The target, an endonuclease domain-containing protein from Francisella: MTEVFNKQSTKDKRRKLRANQTVAERKLWSCIRKDALGVRVRRQYGVGEYIVDFYIPTLKLAIEIDGDSHFTTDARQYDLVREDYMSSIGIRTIRYKNDDVINNIDSVFADLLKIVESNLSY

The starting binder, a nanobody: QVQLQESGGGLVQAGGSLRLSCTYSGQTFSDLFFGWFRQAPGKERETVATIGVGSGRTQYADAVKGRFTISRDNAKDTVYLEMNSLKPEDTAVYYCASLPPLRRYDRSINWGQGTQVTVSS

Computed backbone of the complex, before any changes:
């Protein structure tokens, strides 16, 4: 697991991503940082050969913010490949739309809290 | 500009074998994620196999597991798909593609032009 996570080959890329946070990423981080969900959340975390927006190690759960509504067939195909990779190493992925994070943050937080609570009670 | 060129397609009998090659003419081949995709007439393009950076972790569609093998040769900037025990259902245009590993800022896929594989019964 450690060899899959935060690999040295992605360290420089992770540093750049943290420097280039989007508004949605900043907004969600402000709500979930400092264990606000009752679990530790890492941001811009290396998972195998990918970097995910947020990650909850205790739940093996990746949280992704999907960009604006200009989805292409290529972007959907890319995300399918990425999700298959994550699943192959035992990581669940949940996704929130950029607009939902920006405009409906309370709903996103409530949904995340429900997911965390349901996984911790088992 | 970055280009991917497939070769090795053709007509083969069911049960036969074929090896596809894909040469990459850009920089940073070793930093990219590669895949083979296929599109049969009237169907959407689907993932066949992918191979990652670093560890070289491979993934396969269920329909091809145990029959196809993806590999890469970083010295030749080439990706391969070895196809064994071919079935008529494998008939499609096969595309090589490169994908950068960073999701949020670069979800582009660079596609090759495709190579036809036809499996006769």

Residues are numbered sequentially along each chain, not by an antibody scheme. The site centred on a target helix bearing D74, Q77, Y78, V81 and Y85, which the binder covered with its CDR loops and part of its framework. CDR3 also reached toward target I51 and the acidic E25 and D53. All structures and binding changes here were computed, not observed in an experiment. Substitutions always refer to the binder, and the residues they contact belong to the target.

The first step was T50F+G52E+P100R+R103Y. In CDR2, T50 rested on target V81 and G52 grazed E49. In CDR3, the P100 backbone hydrogen-bonded to Y78, and R103 lay against the same ring. Predicted binding was diminished relative to the starting design, which was kept. The variant had no reliable pose, so its contacts could not be read. Placing a glutamate beside the acidic E49 may have contributed.

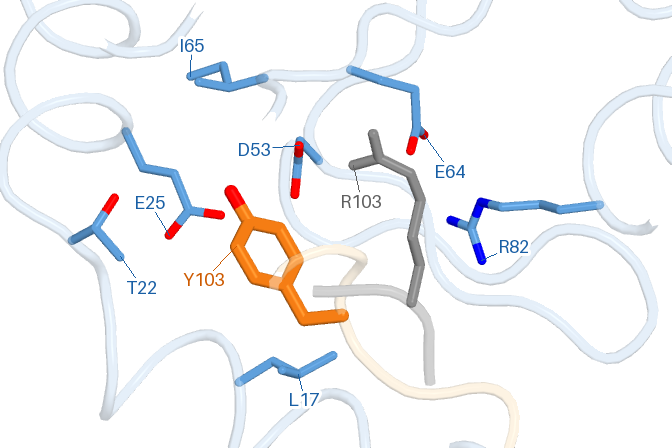
R103Y, with the variant overlaid on the earlier pose near target E25, D53 and R82; in close-ups the old side chain is gray, the new one orange and the target blue. In every panel, a dashed line is a polar contact in that particular model; the discussion ignores those that don't recur across predictions.

Next came F33I+L102G+R104Y+S108T. F33, in CDR1, lay against target Y50 and V81. L102 touched I51 and hydrogen-bonded through its backbone to Y78, R104 formed salt bridges with E25 and D53, and S108 brushed Y78. This binder was predicted to bind far more strongly than the start and became the best design so far. G102 now paired backbone to backbone with E49 and I51 and hydrogen-bonded to R82. Y104 settled among E64, I65, D66, D79, R82 and R95, hydrogen-bonding to D79 and R95. I33 touched E49 and Y50, while T108 made no lasting contact. New salt bridges joined binder E44, R103 and R107 to target R76, E25 and D66, respectively. Removing the leucine side chain plausibly let the loop approach the target's strand and seat the tyrosine, though no substitution was tested alone.

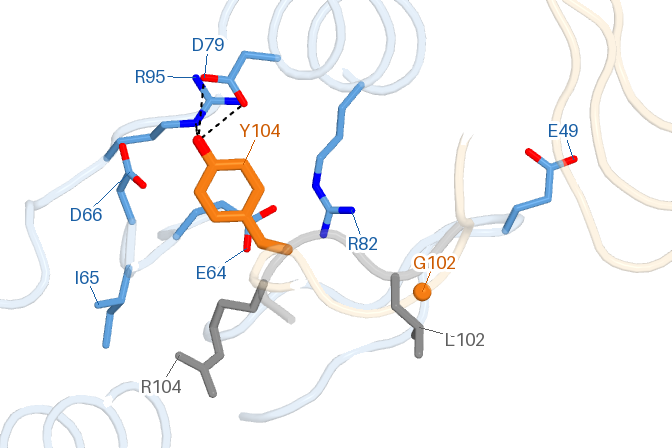
R104Y and L102G, with the old binder overlaid on the new pose, beside target E49, D79, R82 and R95.

The following step was V53T+Q59L+Y104R. In CDR2, V53 touched target E49 and bonded to it through the backbone, while Q59 lay on Y85 and hydrogen-bonded to S88. Y104 filled the pocket around D79. Predicted affinity improved, and this became the best design so far. T53 added a hydrogen bond to E49, as its hydroxyl allows, and L59 kept Y85 but lost S88. R104 formed salt bridges with D66 and D79 and bonded to the I65 backbone, although it sat near the like charges of R82 and R95. The new polar contacts may have outweighed that repulsion.

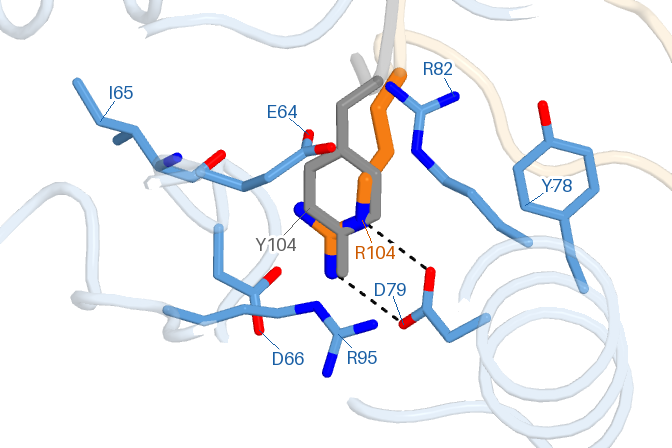
Y104R among target D66, D79, R82 and R95.

L59M+R104S+I109S altered the leucine on target Y85, the arginine bridging D66 and D79, and a CDR3 isoleucine covering D74, Q77 and Y78. In the model, this binder engaged the target far less tightly than the best design so far. M59 touched D84 and Y85, but S104 reached only R82 and S109 scarcely met D74. The serines were probably too short to fill the pocket or cover the helix.

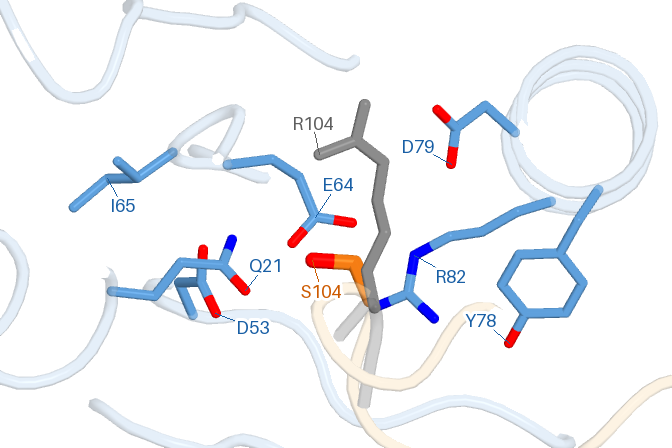
R104S near target E64, D79 and R82.

In I33Y+T53Y+R107T, the outgoing I33 touched target E49 and Y50, and T53 bonded to E49. R107, in CDR3, formed salt bridges with D66 and D79 and lay along A75 and Y78. Adding these substitutions was expected to make binding much weaker, and no dependable pose emerged. Threonine cannot replace arginine's charge or reach, and the new rings may have crowded the area around E49.

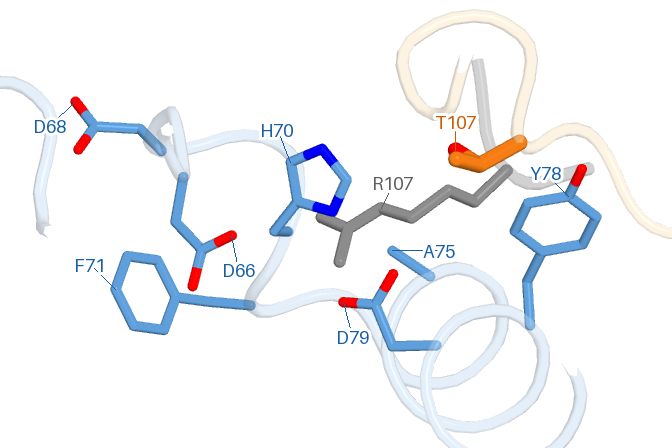
R107T near target D66, Y78 and D79.

The next step, I33W+T53V+G54S+L59Q, again changed I33 and T53 beside target E49, together with G54, which had no stable partner, and L59 on Y85. Probably, by the prediction, this left the binder holding the target much less tightly. Its placement was uncertain. V53 and Q59 had both been accommodated earlier, so suspicion fell on the bulky tryptophan or the loss of glycine's flexibility.

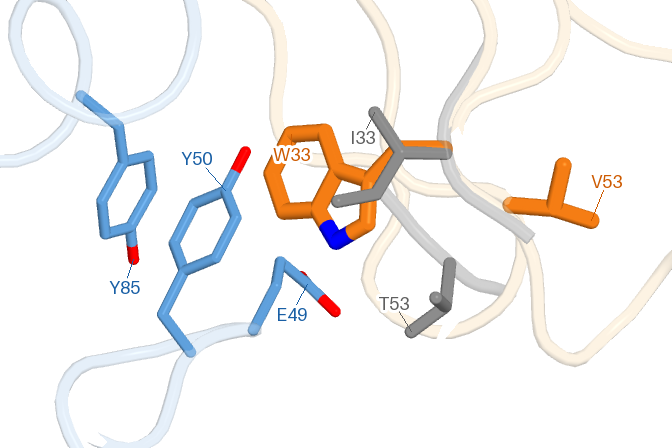
I33W and T53V, overlaid on the earlier pose, near target E49 and Y50.

G56T+L99I+P100A+R103L followed. G56 skimmed target E49, L99 rested on Y78 and V81, and P100 lay on Y78 and bonded to it. R103 formed salt bridges with E25 and D53 and touched Q44 and I51. Modelled binding was diminished. T56 and I99 kept their predecessors' contacts, and A100 kept the backbone bond, but L103 touched only I51. Binder R104 gained a salt bridge to E64, whereas R107 lost D66 and I109 left Q77 and Y78. Removing a positive charge from an acidic patch was a likely cost.

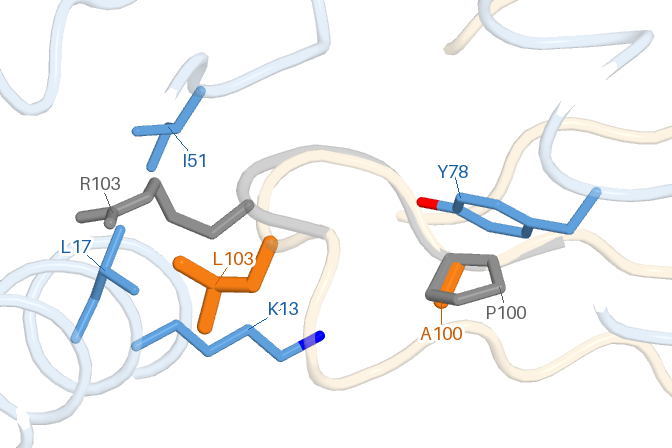
R103L and P100A, with the old binder overlaid on the new pose, near target L17, I51 and Y78.

G52D+L59A+P100V+R104V replaced the glycine near target E49, the leucine on Y85, the proline on Y78 and the arginine paired with D66 and D79. This binder was predicted to bind far more weakly than the best design so far, and it could not be placed with confidence. Valine offers the polar pocket neither charge nor side-chain hydrogen bonds, and the aspartate may have been repelled by E49.

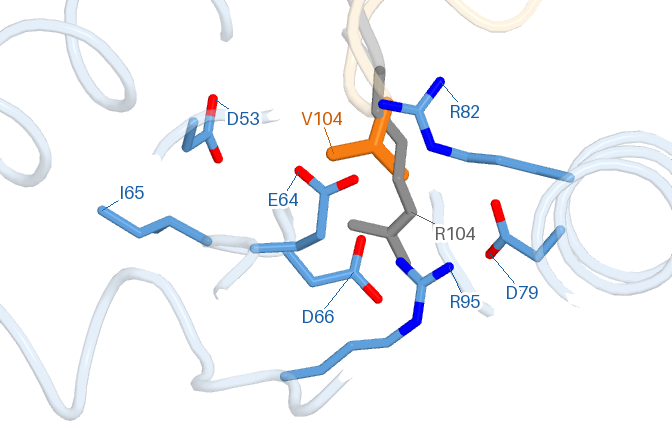
R104V among target D66, D79, R82 and R95.

Then came L59Q+P100N+R104Y, at the same contacts with target Y85, with Y78, and with D66 and D79. Computed affinity improved, making this the best design so far. Q59 only brushed D84, Y85 and S88, and N100 kept the backbone bond to Y78. Y104 lay against E64, D66, D79, R82 and R95 and hydrogen-bonded to D79. Binder Y105 gained T22 and I65, while R103 gained L17 but gave up Q44 and D53. A neutral ring may suit a pocket of mixed charge. Yet the opposite exchange had also been part of an improvement, so the accompanying substitutions probably mattered. Together, the last two accepted steps amounted to just V53T+P100N.

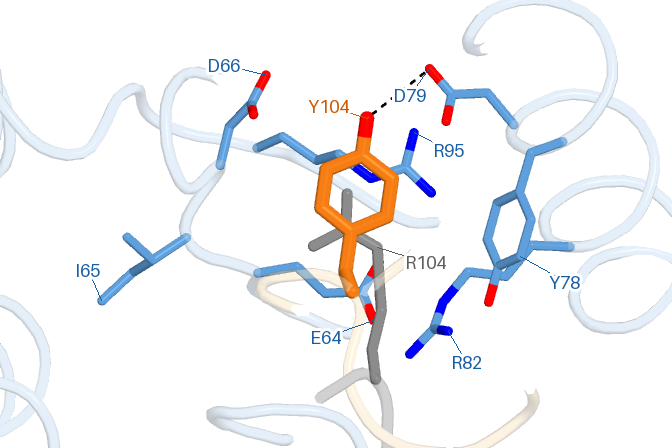
R104Y among target E64, D79, R82 and R95.

T53V+G102L+Y104R restored three starting residues. T53 had contacted target E49, G102 had paired with the E49 and I51 backbone, and Y104 had bonded to D79. The resulting binder was modelled as engaging the target far less tightly than the best design so far, with no trustworthy pose. Since V53 and R104 had each appeared in improved designs, leucine obstructing the close backbone pairing seemed the likeliest cause.

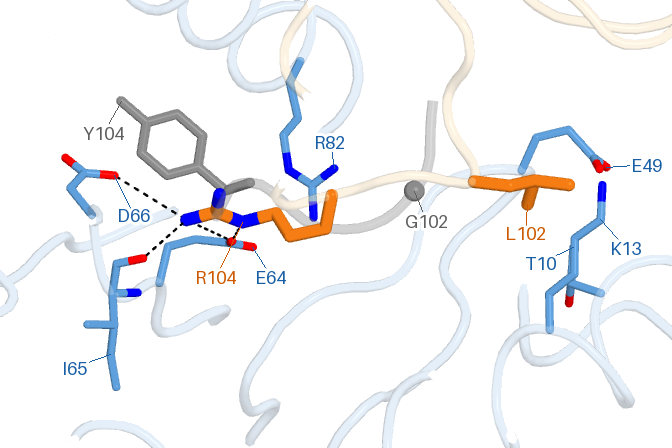
Y104R and G102L near target E49, D66 and R82.

Y105L+R107N+I109L changed the later part of CDR3. Y105 lay on target T22, I65 and G67, R107 bridged D66 and D79 and touched Y78, and I109 covered D74 and Y78. The prediction was that these substitutions should make binding much weaker. No pose was secure. As with threonine earlier, a neutral residue at 107 could not form salt bridges, which may explain part of the loss.

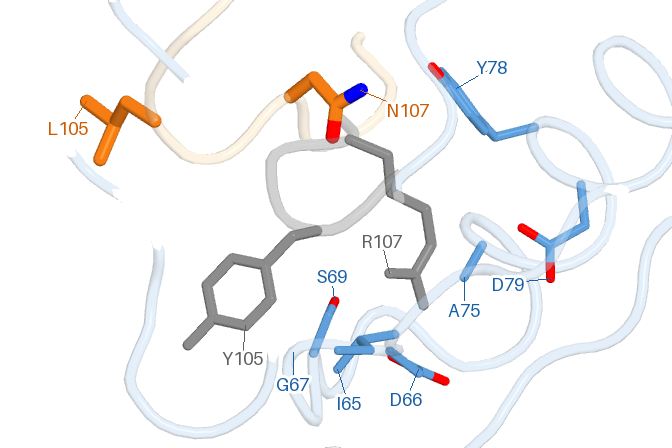
R107N and Y105L, overlaid on the earlier pose, near target I65, D66 and D79.

In T53V+Y104R+T108S, the residues replaced were T53 on target E49, Y104 in the D79 pocket and T108 at the edge of Y78. The model suggested that this left the binder holding the target less tightly. V53 and S108 kept the old contacts, and R104 formed salt bridges with D66 and D79 while lying near the positive R95. Binder R103 regained D53, but Y105 lost T22, I65 and G67. In this setting, arginine's salt bridges apparently did not make up for the neighbouring ring's lost packing.

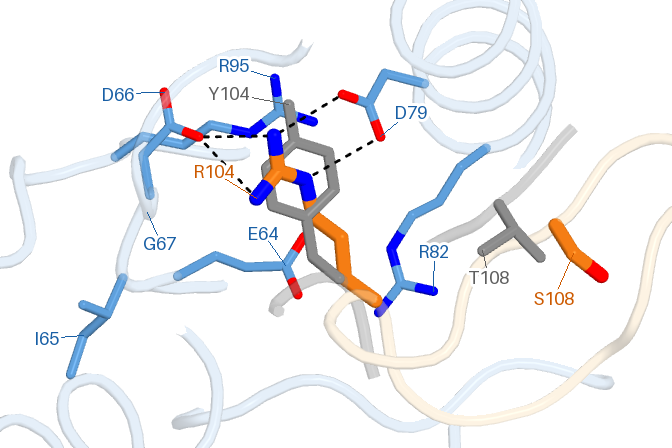
Y104R and T108S, with target D66, G67, D79 and R95.

T50F+N100T+I109V addressed the helix, where T50 touched target V81, N100 bonded to Y78 and I109 covered D74 and Y78. Predicted binding was greatly diminished, and the pose was unresolved. This was also true of the pose in the earlier step containing T50F, hinting that a ring was too large for the space against V81.

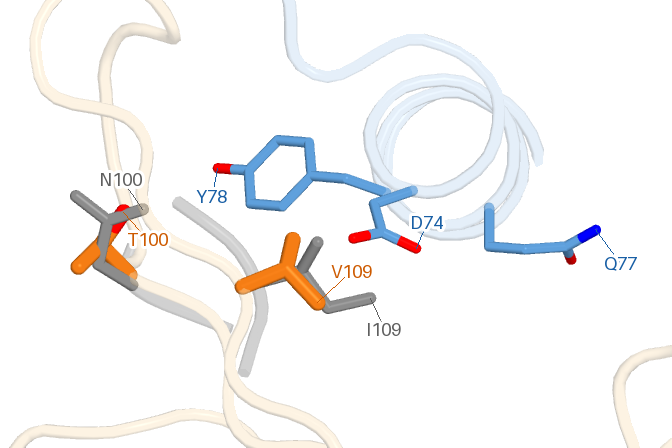
I109V and N100T, overlaid on the earlier pose, near target D74, Q77 and Y78.

N100G+Y104T+T108I replaced the asparagine bonded to target Y78, the tyrosine in the D79 pocket and the threonine grazing Y78. This binder was expected to bind far more weakly than the best design so far, and the model found no convincing placement. A short residue at 104 probably left the pocket unfilled again, and glycine may have loosened the loop.

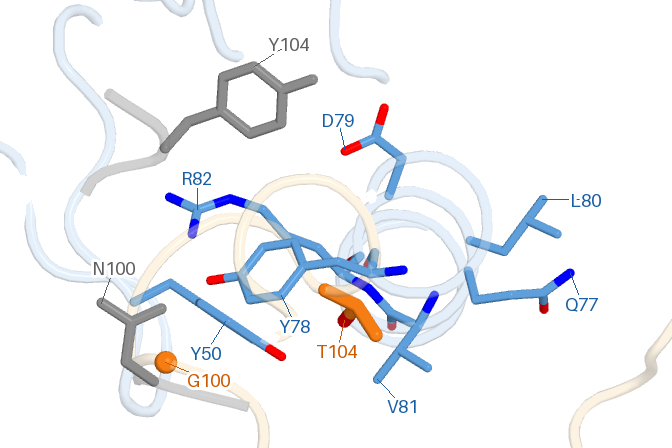
Y104T and N100G, overlaid on the earlier pose, near target Y78, D79 and R82.

N100W+Y104V+Y105H also changed the residues at target Y78 and D79, along with Y105 on T22, I65 and G67. Predicted affinity was severely compromised. W100 preserved the backbone bond, but V104 touched only E64. H105 moved to R18 and Q21, hydrogen-bonding to the latter, and binder R103 lost L17. The largely emptied pocket was the most evident explanation.

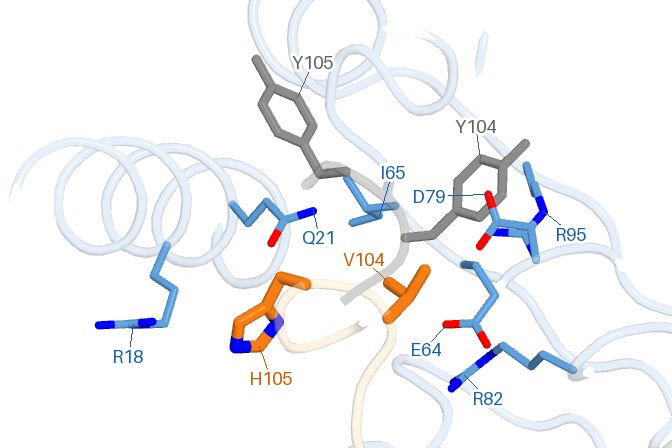
Y104V and Y105H near target R18, Q21, E64 and D79.

G52N+Q59N+L99I altered G52, in faint contact with target E49, Q59, in faint contact with D84, Y85 and S88, and L99 on Y78 and V81. The binder bearing them was computed to engage the target less tightly than the best design so far. N52 now lay against E49, displacing that packing from T53 perhaps, while N59 hydrogen-bonded to D84 and I99 kept its partners. The contacts did not clearly explain the decline.

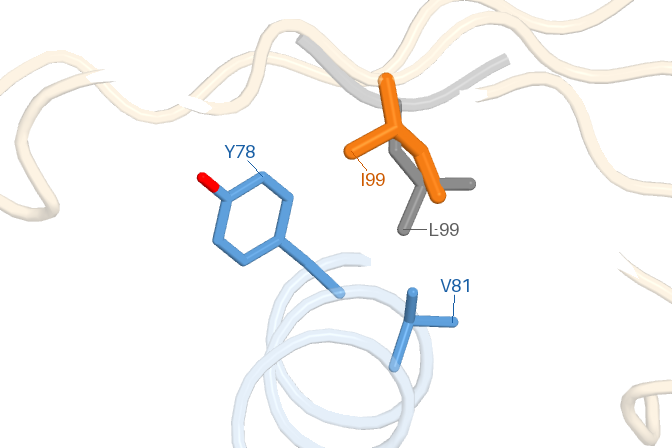
L99I against target Y78 and V81.

In T53F+R103S+Y105F, the outgoing T53 contacted target E49, R103 touched L17 and formed a salt bridge with E25, and Y105 lay on T22, I65 and G67. These substitutions were predicted to make binding much weaker. F53 kept the E49 contacts, but S103 merely grazed Q44 and D53, and F105 moved to R18 and Q21. Binder G102 also lost its backbone pairing with E49 and I51, and Y104 lost E64. R103 may therefore have helped hold the whole loop in position.

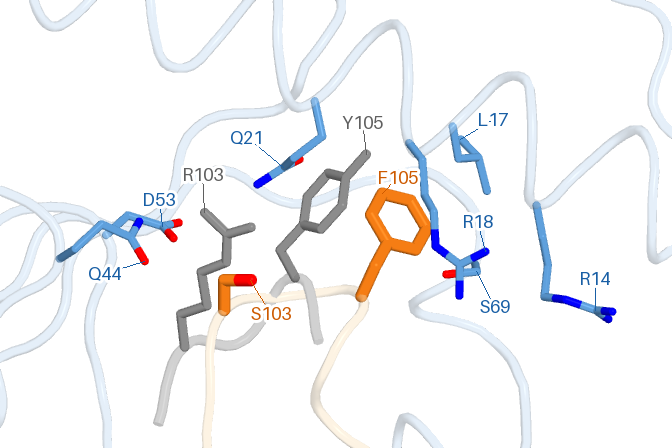
Y105F and R103S, with the old binder overlaid on the new pose, near target R18, Q21, Q44 and D53.

T53S+G102L+Y104R+T108S changed T53 on target E49, G102 along the E49 and I51 backbone, Y104 at D79 and T108 beside Y78. According to the model, this probably left the binder holding the target far less tightly. The pose shifted. L102 touched K13 and I51 without the backbone pairing, and R104 returned to E25 and D53, its partners in the starting design. Binder R103 lost E25, Y105 lost I65 and G67, and S53 kept only its backbone bond. The leucine seemed to push CDR3 back toward its original arrangement.

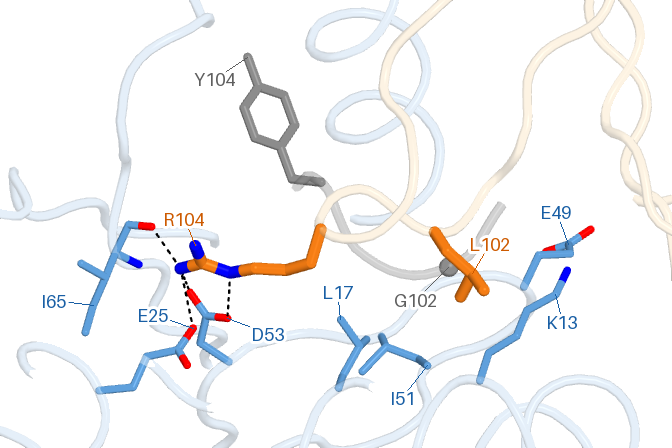
Y104R and G102L, with the old binder overlaid on the new pose, near target K13, E25, I51 and D53.

The best design overall came from the L59Q+P100N+R104Y step. It differed from the start by F33I+V53T+P100N+L102G+R104Y+S108T, had a confidently modelled interface and was predicted to bind far more strongly.

Its sequence: QVQLQESGGGLVQAGGSLRLSCTYSGQTFSDLIFGWFRQAPGKERETVATIGTGSGRTQYADAVKGRFTISRDNAKDTVYLEMNSLKPEDTAVYYCASLNPGRYYDRTINWGQGTQVTVSS

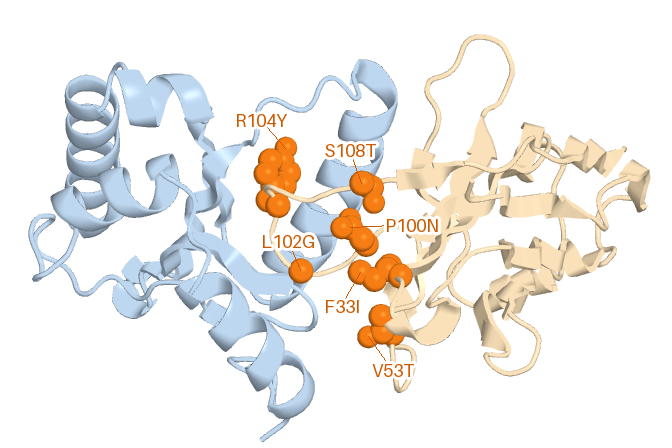
The whole final complex, with the target pale blue, the binder pale orange and side chains that differ from the start as orange spheres.

The predictions favor a binder whose CDR3 lies close along this target, with glycine at 102 allowing backbone pairing with E49 and I51. They favor a long side chain with a polar tip at 104, in the pocket around D79, R82 and R95: tyrosine in the best design, though arginine also served. Arginines at 103 and 107 match the target's E25 and its D66 and D79, and tyrosine at 105 covers T22, I65 and G67. The target helix is met by the hydrophobic F37, L99, I109 and W111, and by the backbone of N100. Modest side chains suit 33, 50 and 53, with glycine at 52.

The predictions argue against leucine at 102, short residues at 104 and loss of either arginine. More tentatively, they disfavor tyrosine or tryptophan at 33, rings at 50 or 53, and acids at 52 beside target E49. Because substitutions always came in groups, each of these preferences is an inference.